The target is a bacterial glyoxalase.

Target sequence: MTEPNTFIWNELVTPDQAAAGPFYSTLFGWERHEVDAGPLGTYTLFRQRGKDVAGMMNPTARDYAGSPPPRWIGHIAVADADATAAKVSELGGKVLEEPHDVPGVGRVGMFTDPAGGLVYVMQPEEGEP

Starting minibinder sequence: MKDKIVDIIIIALPQKDGKSKLAISFRVEGNPEIFSRIVDPDDEEDIAEYNKEADEFIERVEKELQ

Predicted starting complex, target first:
């Protein structure tokens, strides 16, 4: 279903959703759907014409110590997260989270490019063509 | 504060209709067991069930750390 090596999602990580939410809603006309994820806080889905176009969430432990300023982080679907990660260091990037299993999702990792740009990669769990 | 919830992952899983499900995963520091749940963000009953399950998981696992 999802074509490999393509962006499948983008989300804003910010400590201040109350400030950012109305900003993007006003600027782009995105509706907001806030989901109470309990102990994890609020996850906000931005919507346009009934479709989810982006997410927003609070900083988590995945946002390493000394987290950069709030920023959008893209998610790229890949066919093989481990093979992708193995190439990162060779290409001058840095693996921040080695690929690991997330039940129901697949394998997930996080890297920086040589200039420090962050990206998540996800190998969908089988059953998702 | 929920000071021992770690390895938090919330991933939107795009669906064919342009909506998403949320894959939510975490564990409690000191216990390797992973809580994992696919939640329909447009289904208030499903969100309520998720929250109940998450709270029960945390309570059970914290007792096991005793």
């Amino acid at each position: 279903m999802t074509e490999p090596n393509t962006f499948i999602w983008n989300e804003l990580v910010t400590p201040d959703q109350a400030a950012a939410g109305p900003f993007y809603s006003t600027l782009f006309g995105w509706e907001r759907h806030e989901v109470d994820a309990g102990p994890l806080g609020t996850y906000t889905l931005f919507r346009q014409r009934g479709k989810d176009v982006a997410g927003m969430m609070n900083p988590t432990a995945r946002d390493y110590a000394g987290s950069p300023p709030p920023r959008w982080i893209g998610h790229i679907a890949v066919a093989d997260a481990d093979a992708t990660a193995a190439k990162v260091s060779e290409l001058g990037g840095k693996v921040l989270e080695e690929p690991h299993d997330v039940p129901g999702v697949g394998r997930v990792g996080m890297f920086t490019d040589p200039a420090g740009g962050l990206v998540y990669v996800m190998q969908p769990e089988e059953g998702e063509p | 504060m929920k000071d021992k919830i770690v390895d938090i992952i919330i991933i939107a899983l795009p669906q064919k209709d342009g909506k998403s499900k949320l894959a939510i995963s975490f564990r409690v520091e000191g216990n390797p067991e992973i809580f994992s749940r696919i939640v329909d963000p447009d289904d208030e009953e499903d969100i309520a069930e998720y929250n109940k399950e998450a709270d029960e998981f945390i309570e059970r696992v914290e007792k096991e750390l005793q």

All structures and outcomes here are computed rather than measured, so every statement about binding is a prediction from a modelled interface.

The first trial swaps D to T at binder position 42 and I to V at position 47. D42, in a loop, forms a salt bridge with target R47, while I47, in the helix, rests against target V35. Once these swaps are adopted, the binder is predicted to hold the target more loosely. T42 only grazes target H33 and R47, and V47 only grazes target V35 and D36. The lost charge pair is a plausible cause, though neither swap is tested alone.

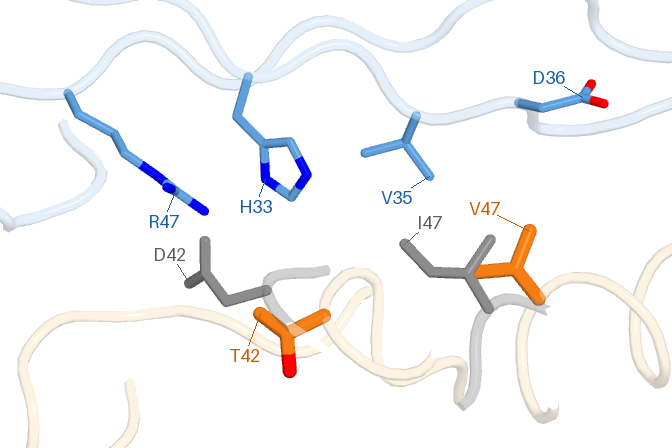
The swaps I to V at position 47 and D to T at position 42, with old side chains gray, new ones orange, and target H33, V35, D36 and R47 blue. In every panel, a dashed line is a polar contact in that particular model; a bond that most other predictions lack is treated as absent in the text.

The second trial swaps I to L at position 9, S to L at 36 and I to V at 47. In the starting design, I9 touches target V102, S36 hydrogen-bonds to the backbone of target P103, and I47 meets target V35. Predicted engagement of the target persists essentially unchanged, so the starting design remains the current lead. L9 lies against target V108 and Y120, L36 against target V102 and P103, and V47 still reaches target V35. This tolerance of V47 suggests that position 42 accounts for the earlier loss.

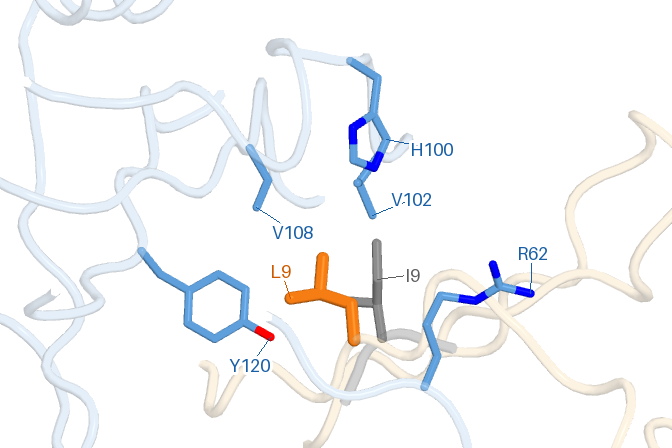
The I to L swap at position 9, with target V102, V108 and Y120.

The third trial swaps K to R at position 19 and D to N at 40. K19, on the second strand, sits near the similarly charged target R47, and loop residue D40 has no lasting target contact. The likely effect is that modelled binding gets stronger, and this variant becomes the current lead. R19 leans on target R47 and hydrogen-bonds to the backbone of target G50, while N40 remains unengaged. Arginine's broad, hydrogen-donating end may outweigh the repulsion, although removing the charge at position 40 could also contribute.

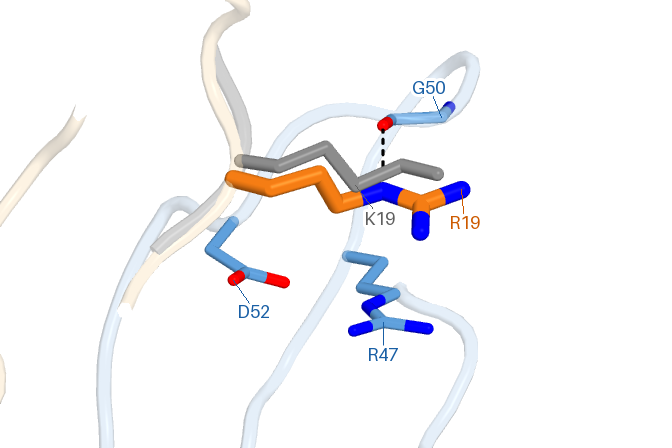
The K to R swap at position 19, with target R47, G50 and D52.

The fourth trial changes L to F at position 22, where the second strand meets target V35 and Y43. Swapping in phenylalanine is expected to leave a weaker binder. F22 keeps both neighbours and adds target L45, so the contacts do not explain the loss. The rigid ring may simply fit this hydrophobic patch less comfortably than leucine.

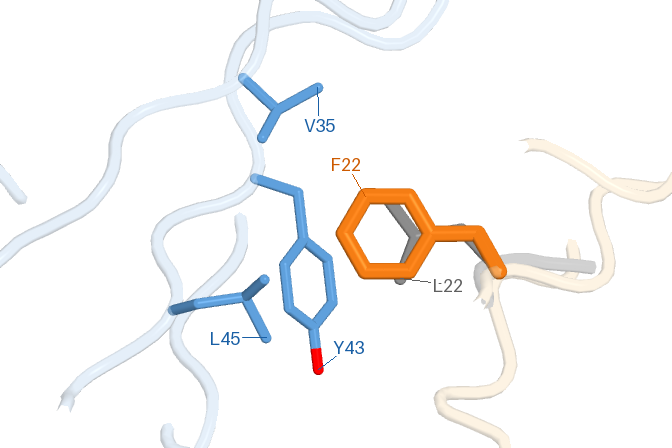
The L to F swap at position 22, with target V35, Y43 and L45.

The fifth trial swaps I to K at position 8, a loop site touching target L40 and T60. The variant is predicted to bind the target better and becomes the current lead. K8 keeps the same neighbours, while binder I11, I24 and F26 gain contact with target V105, L40 and P39, respectively. Lysine's hydrocarbon stem can stand in for isoleucine, and the benefit may come from a better seating of the strands.

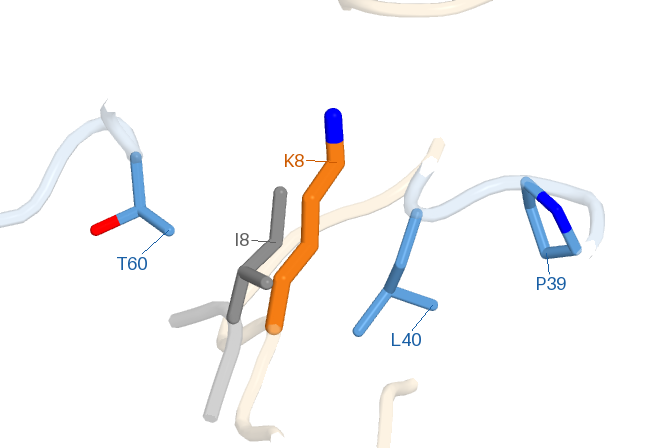
The I to K swap at position 8, with target P39, L40 and T60.

The sixth trial swaps R to M at position 19, Y to Q at 50 and N to H at 51. The old residues all hydrogen-bond to the target backbone: R19 at G50, Y50 at A37, and N51 at D36 and G38. With this variant adopted, the modelled binder holds the target more loosely. M19 and Q50 merely brush the surface, and H51 keeps only the bond to target D36. Lost hydrogen bonds probably matter, but the cost cannot be divided among the swaps.

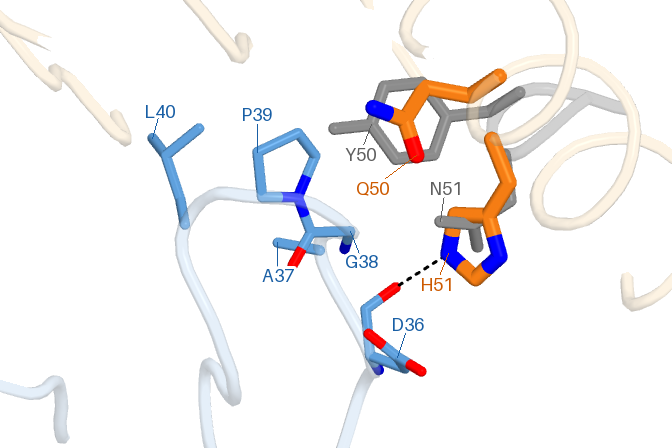
The swaps N to H at position 51 and Y to Q at 50, with target D36, A37 and G38.

The seventh trial swaps R to T at position 19, P to F at 41 and Y to V at 50. R19 engages target R47 and G50, loop residue P41 meets target H33, V35 and L45, and Y50 holds target A37. Predicted engagement wanes sharply. T19 and V50 lose steady contact, and F41 spreads over target H33 to V35, L45 and R47 without proline's backbone bond to H33. The binder shifts, and its G18 and S20 lose their backbone bonds to target D52. Added bulk and shortened anchors may together unseat it.

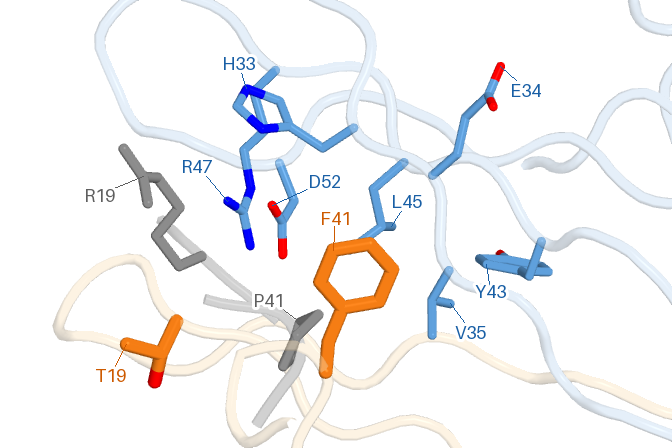
The swaps P to F at position 41 and R to T at 19, with target H33, V35, L45, R47 and D52.

The eighth trial swaps L to Y at position 13, where the first strand touches target V105. The likely effect is that computed binding gets weaker. Y13 instead meets M1 and E128, at the ends of the target chain, which are plausibly poorer partners than the small hydrophobic residue it leaves.

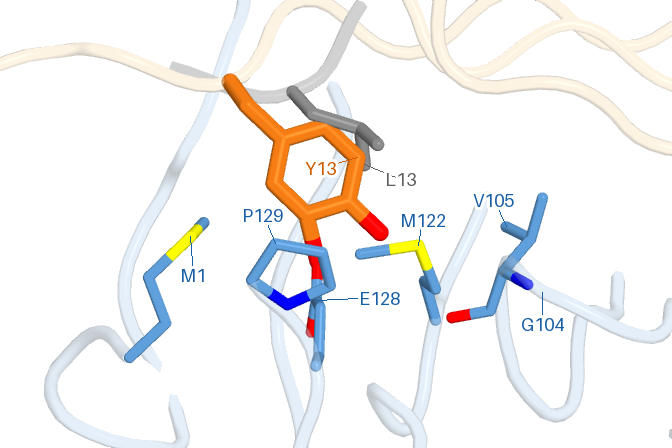
The L to Y swap at position 13, with target M1, V105 and E128.

The ninth trial changes G to H at position 18, whose backbone pairs with that of target D52. Swapping in histidine is predicted to leave a weaker binder. The backbone bond survives and H18 adds contact with target K51, so the contacts offer no clear explanation. This site may need a backbone shape that glycine adopts more easily.

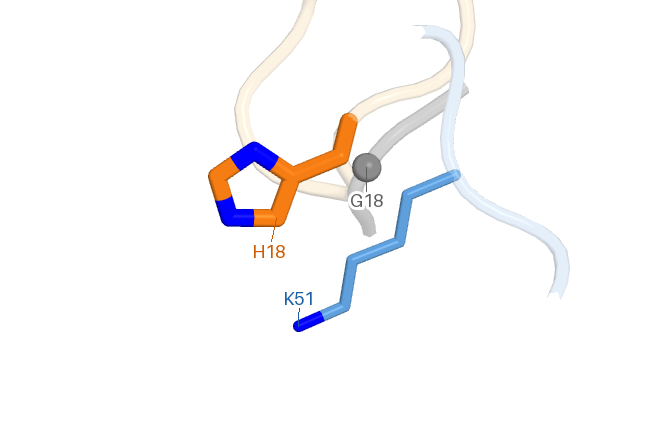
The G to H swap at position 18, with target K51.

The tenth trial swaps I to L at position 38, N to Y at 51 and I to F at 58. I38 touches target G104, N51 bonds to target D36 and G38, and I58 rests on target P39. The variant is expected to bind the target worse. L38 disengages, F58 retains its partner, and Y51 loses the bond to target G38, while binder I47 leaves target V35. The resemblance to the H51 variant suggests that a ring at position 51 disturbs the helix's fit.

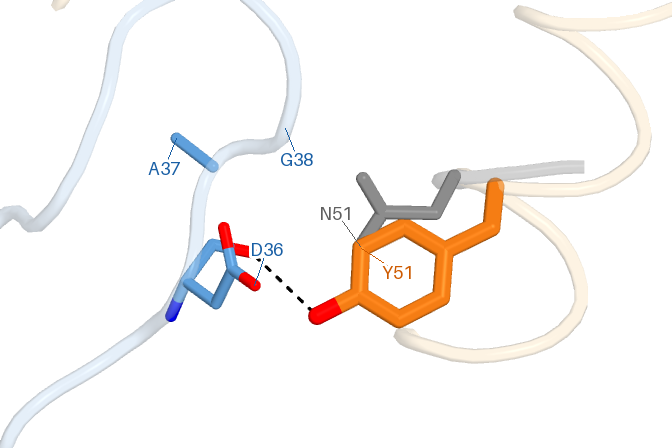
The N to Y swap at position 51, with target D36, A37 and G38.

The eleventh trial swaps K to I at position 8 and D to N at 55. K8 touches target L40 and T60, whereas helix residue D55 has no stable partner. Once both are adopted, the binder is predicted to hold more loosely. I8 keeps the same neighbours and N55 skims target P39, but the contacts that binder I11, I24 and F26 gained with lysine disappear. This supports an indirect role for K8, though N55 may share the cost.

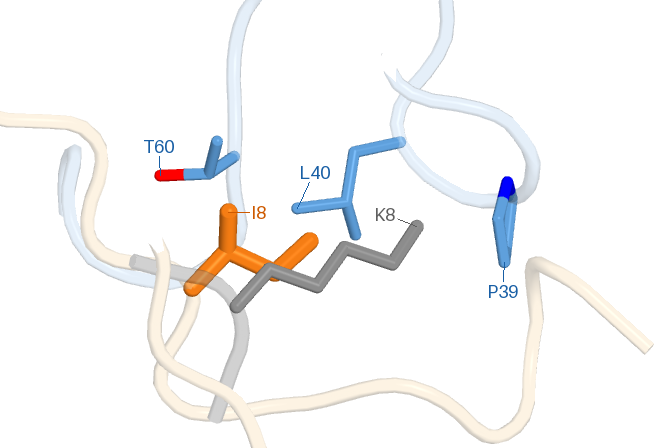
The K to I swap at position 8, with target P39, L40 and T60.

The twelfth trial repeats K to I at position 8 and D to N at 55, adding S to T at 36, where serine bonds to the backbone of target P103. Modelled engagement wanes relative to the current lead. T36 touches that proline without the bond, and binder I24 and F26 again lose target L40 and P39. The repeated swaps are the likelier cause.

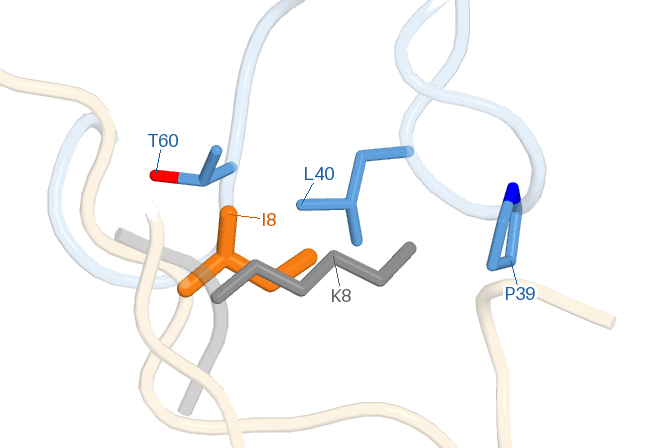
The K to I swap at position 8 in this variant, beside target P39, L40 and T60.

The thirteenth trial swaps R to K at position 19 and N to F at 51. R19 bonds to the target backbone at G50, and N51 at D36 and G38. The likely effect is weaker predicted binding. K19 and F51 still touch those residues but form no hydrogen bonds, and binder I47 and I58 lose target V35 and P39. Proximity alone seems a poor substitute for bonding to exposed backbone, although the swaps are not separated.

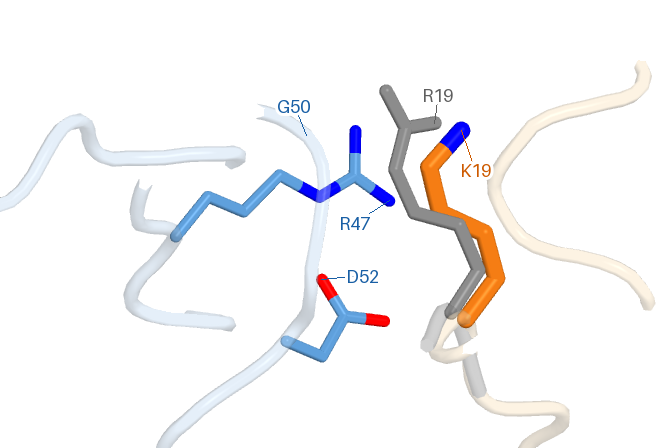
The R to K swap at position 19, with target R47, G50 and D52.

The fourteenth trial swaps I to R at position 9, S to V at 20 and S to H at 36. I9 touches target V102, while S20 and S36 hydrogen-bond to target D52 and P103. Swapping in all three is expected to give a stronger binder, which becomes the current lead. R9 forms a salt bridge with target E97 despite lying against positively charged target R62. V20 keeps the backbone bond to target D52 and adds target W9 and L45, and H36 preserves serine's bond. Either the charge pair or the hydrophobic contact could explain the gain.

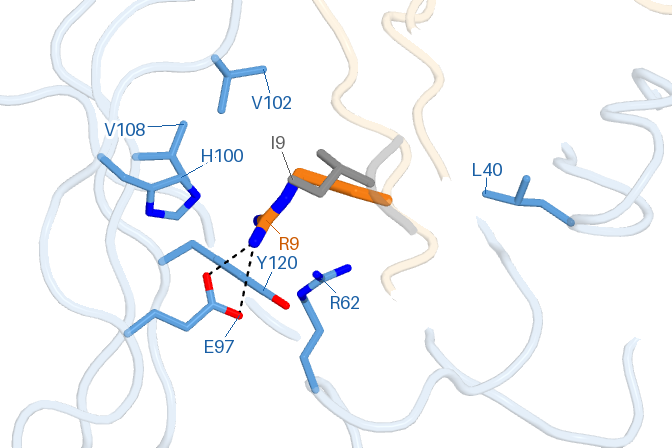
The I to R swap at position 9, with target R62, E97 and V102.

The fifteenth trial swaps H to N at position 36, on the third strand, where histidine touches and bonds to target P103. The variant is predicted to bind about as well, and the current lead stays. N36 keeps the contact without the hydrogen bond, which therefore appears dispensable.

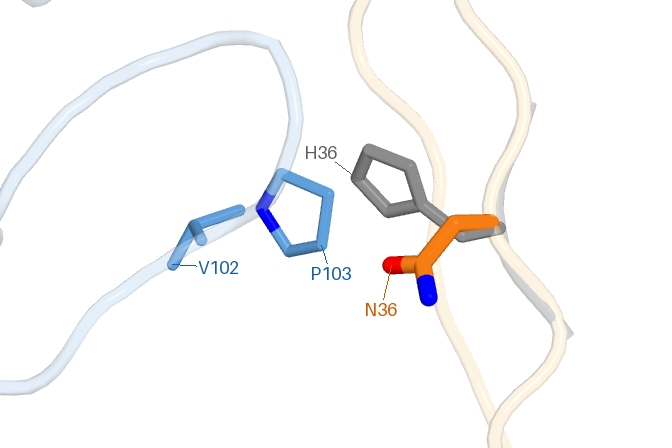
The H to N swap at position 36, with target V102 and P103.

The sixteenth trial swaps V to S at position 20, where valine meets target W9, L45 and D52. With serine restored, the modelled binder holds the target much as before, and V20 is retained. S20 keeps the backbone bond and trades hydrophobic contact for a side-chain bond to target D52, apparently an even exchange. By elimination, R9 becomes the likeliest source of the fourteenth trial's gain.

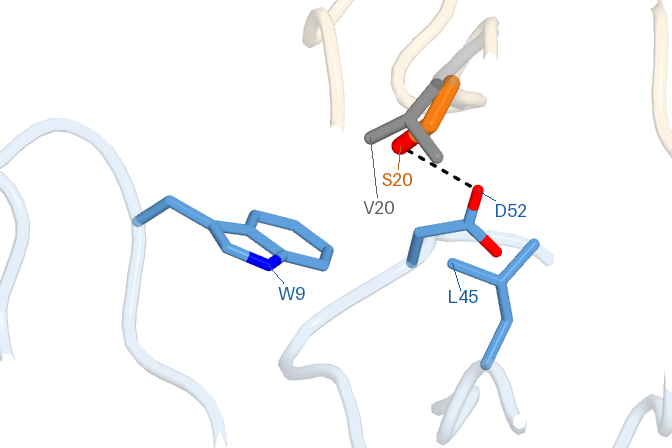
The V to S swap at position 20, with target W9, L45 and D52.

The seventeenth trial swaps H to N at position 36, I to V at 38 and E to L at 62. H36 and I38 touch target P103 and G104, while helix residue E62 has no regular partner. Predicted engagement persists about unchanged, and the current lead stands. N36 still meets target P103, but neither V38 nor L62 makes lasting contact, suggesting that the contact with target G104 contributes little.

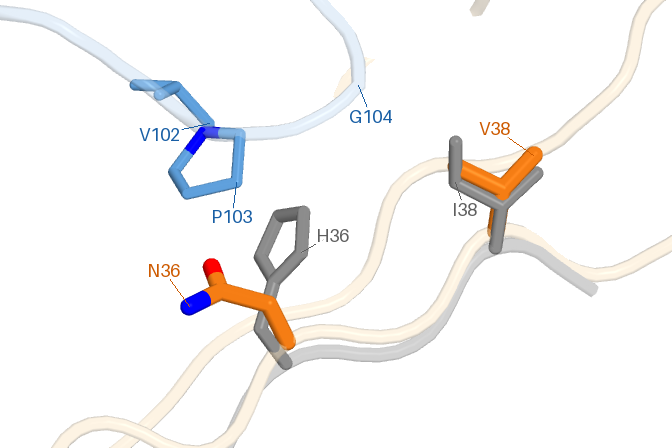
The swaps H to N at position 36 and I to V at 38, with target V102 and P103.

The eighteenth trial swaps R to K at position 9, where arginine pairs with target E97 and lies against target R62. The likely effect is that computed binding gets neither stronger nor weaker, so R9 stays. K9 keeps the salt bridge without touching target R62, implying that positive charge matters more here than arginine's shape.

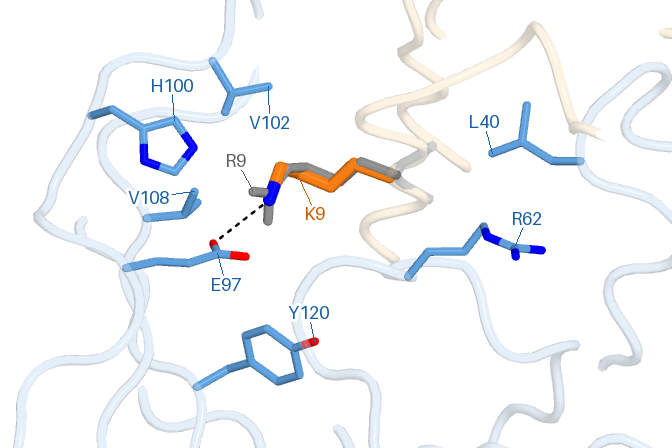
The R to K swap at position 9, with target R62 and E97.

The best design overall comes from the fourteenth trial. It has a confidently modelled interface and is predicted to bind far better than the start, carrying I to K at position 8, I to R at 9, K to R at 19, S to V at 20, S to H at 36 and D to N at 40.

Final sequence: MKDKIVDKRIIALPQKDGRVKLAISFRVEGNPEIFHRIVNPDDEEDIAEYNKEADEFIERVEKELQ

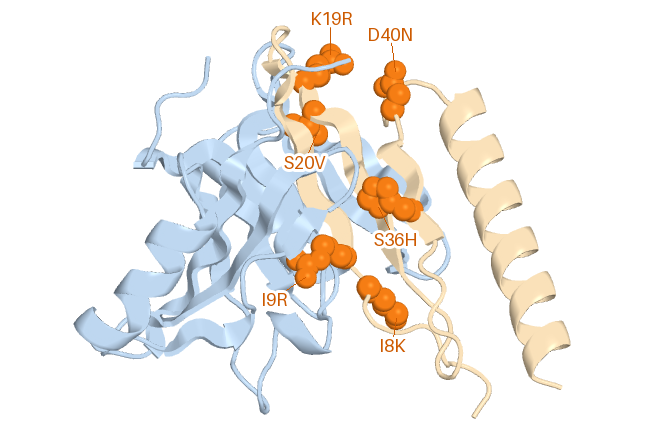
The whole final complex, with the target pale blue, the binder pale orange and the side chains that differ from the start as orange spheres.

The predictions favor a binder whose strands lay hydrophobic side chains across the target: binder I10, L22, I24 and F26 over the patch around target V35, L40 and Y43, and binder I11 and L13 against target V105. Around this core, they favor lysine over isoleucine at position 8 and a positive charge at position 9 facing target E97. Combined swaps also point to binder D42 opposite target R47, and to binder R19, Y50 and N51 as hydrogen-bond partners for the target backbone at G50 and D36 to G38. Binder positions 20 and 36 are more permissive.

The predictions disfavor rings in place of binder L13, G18 or L22 and, less certainly, P41 or N51. They also weigh against trading the polar anchors for side chains that cannot reach or bond to their partners. On this target, they favor well-placed charges and hydrogen bonds over added bulk.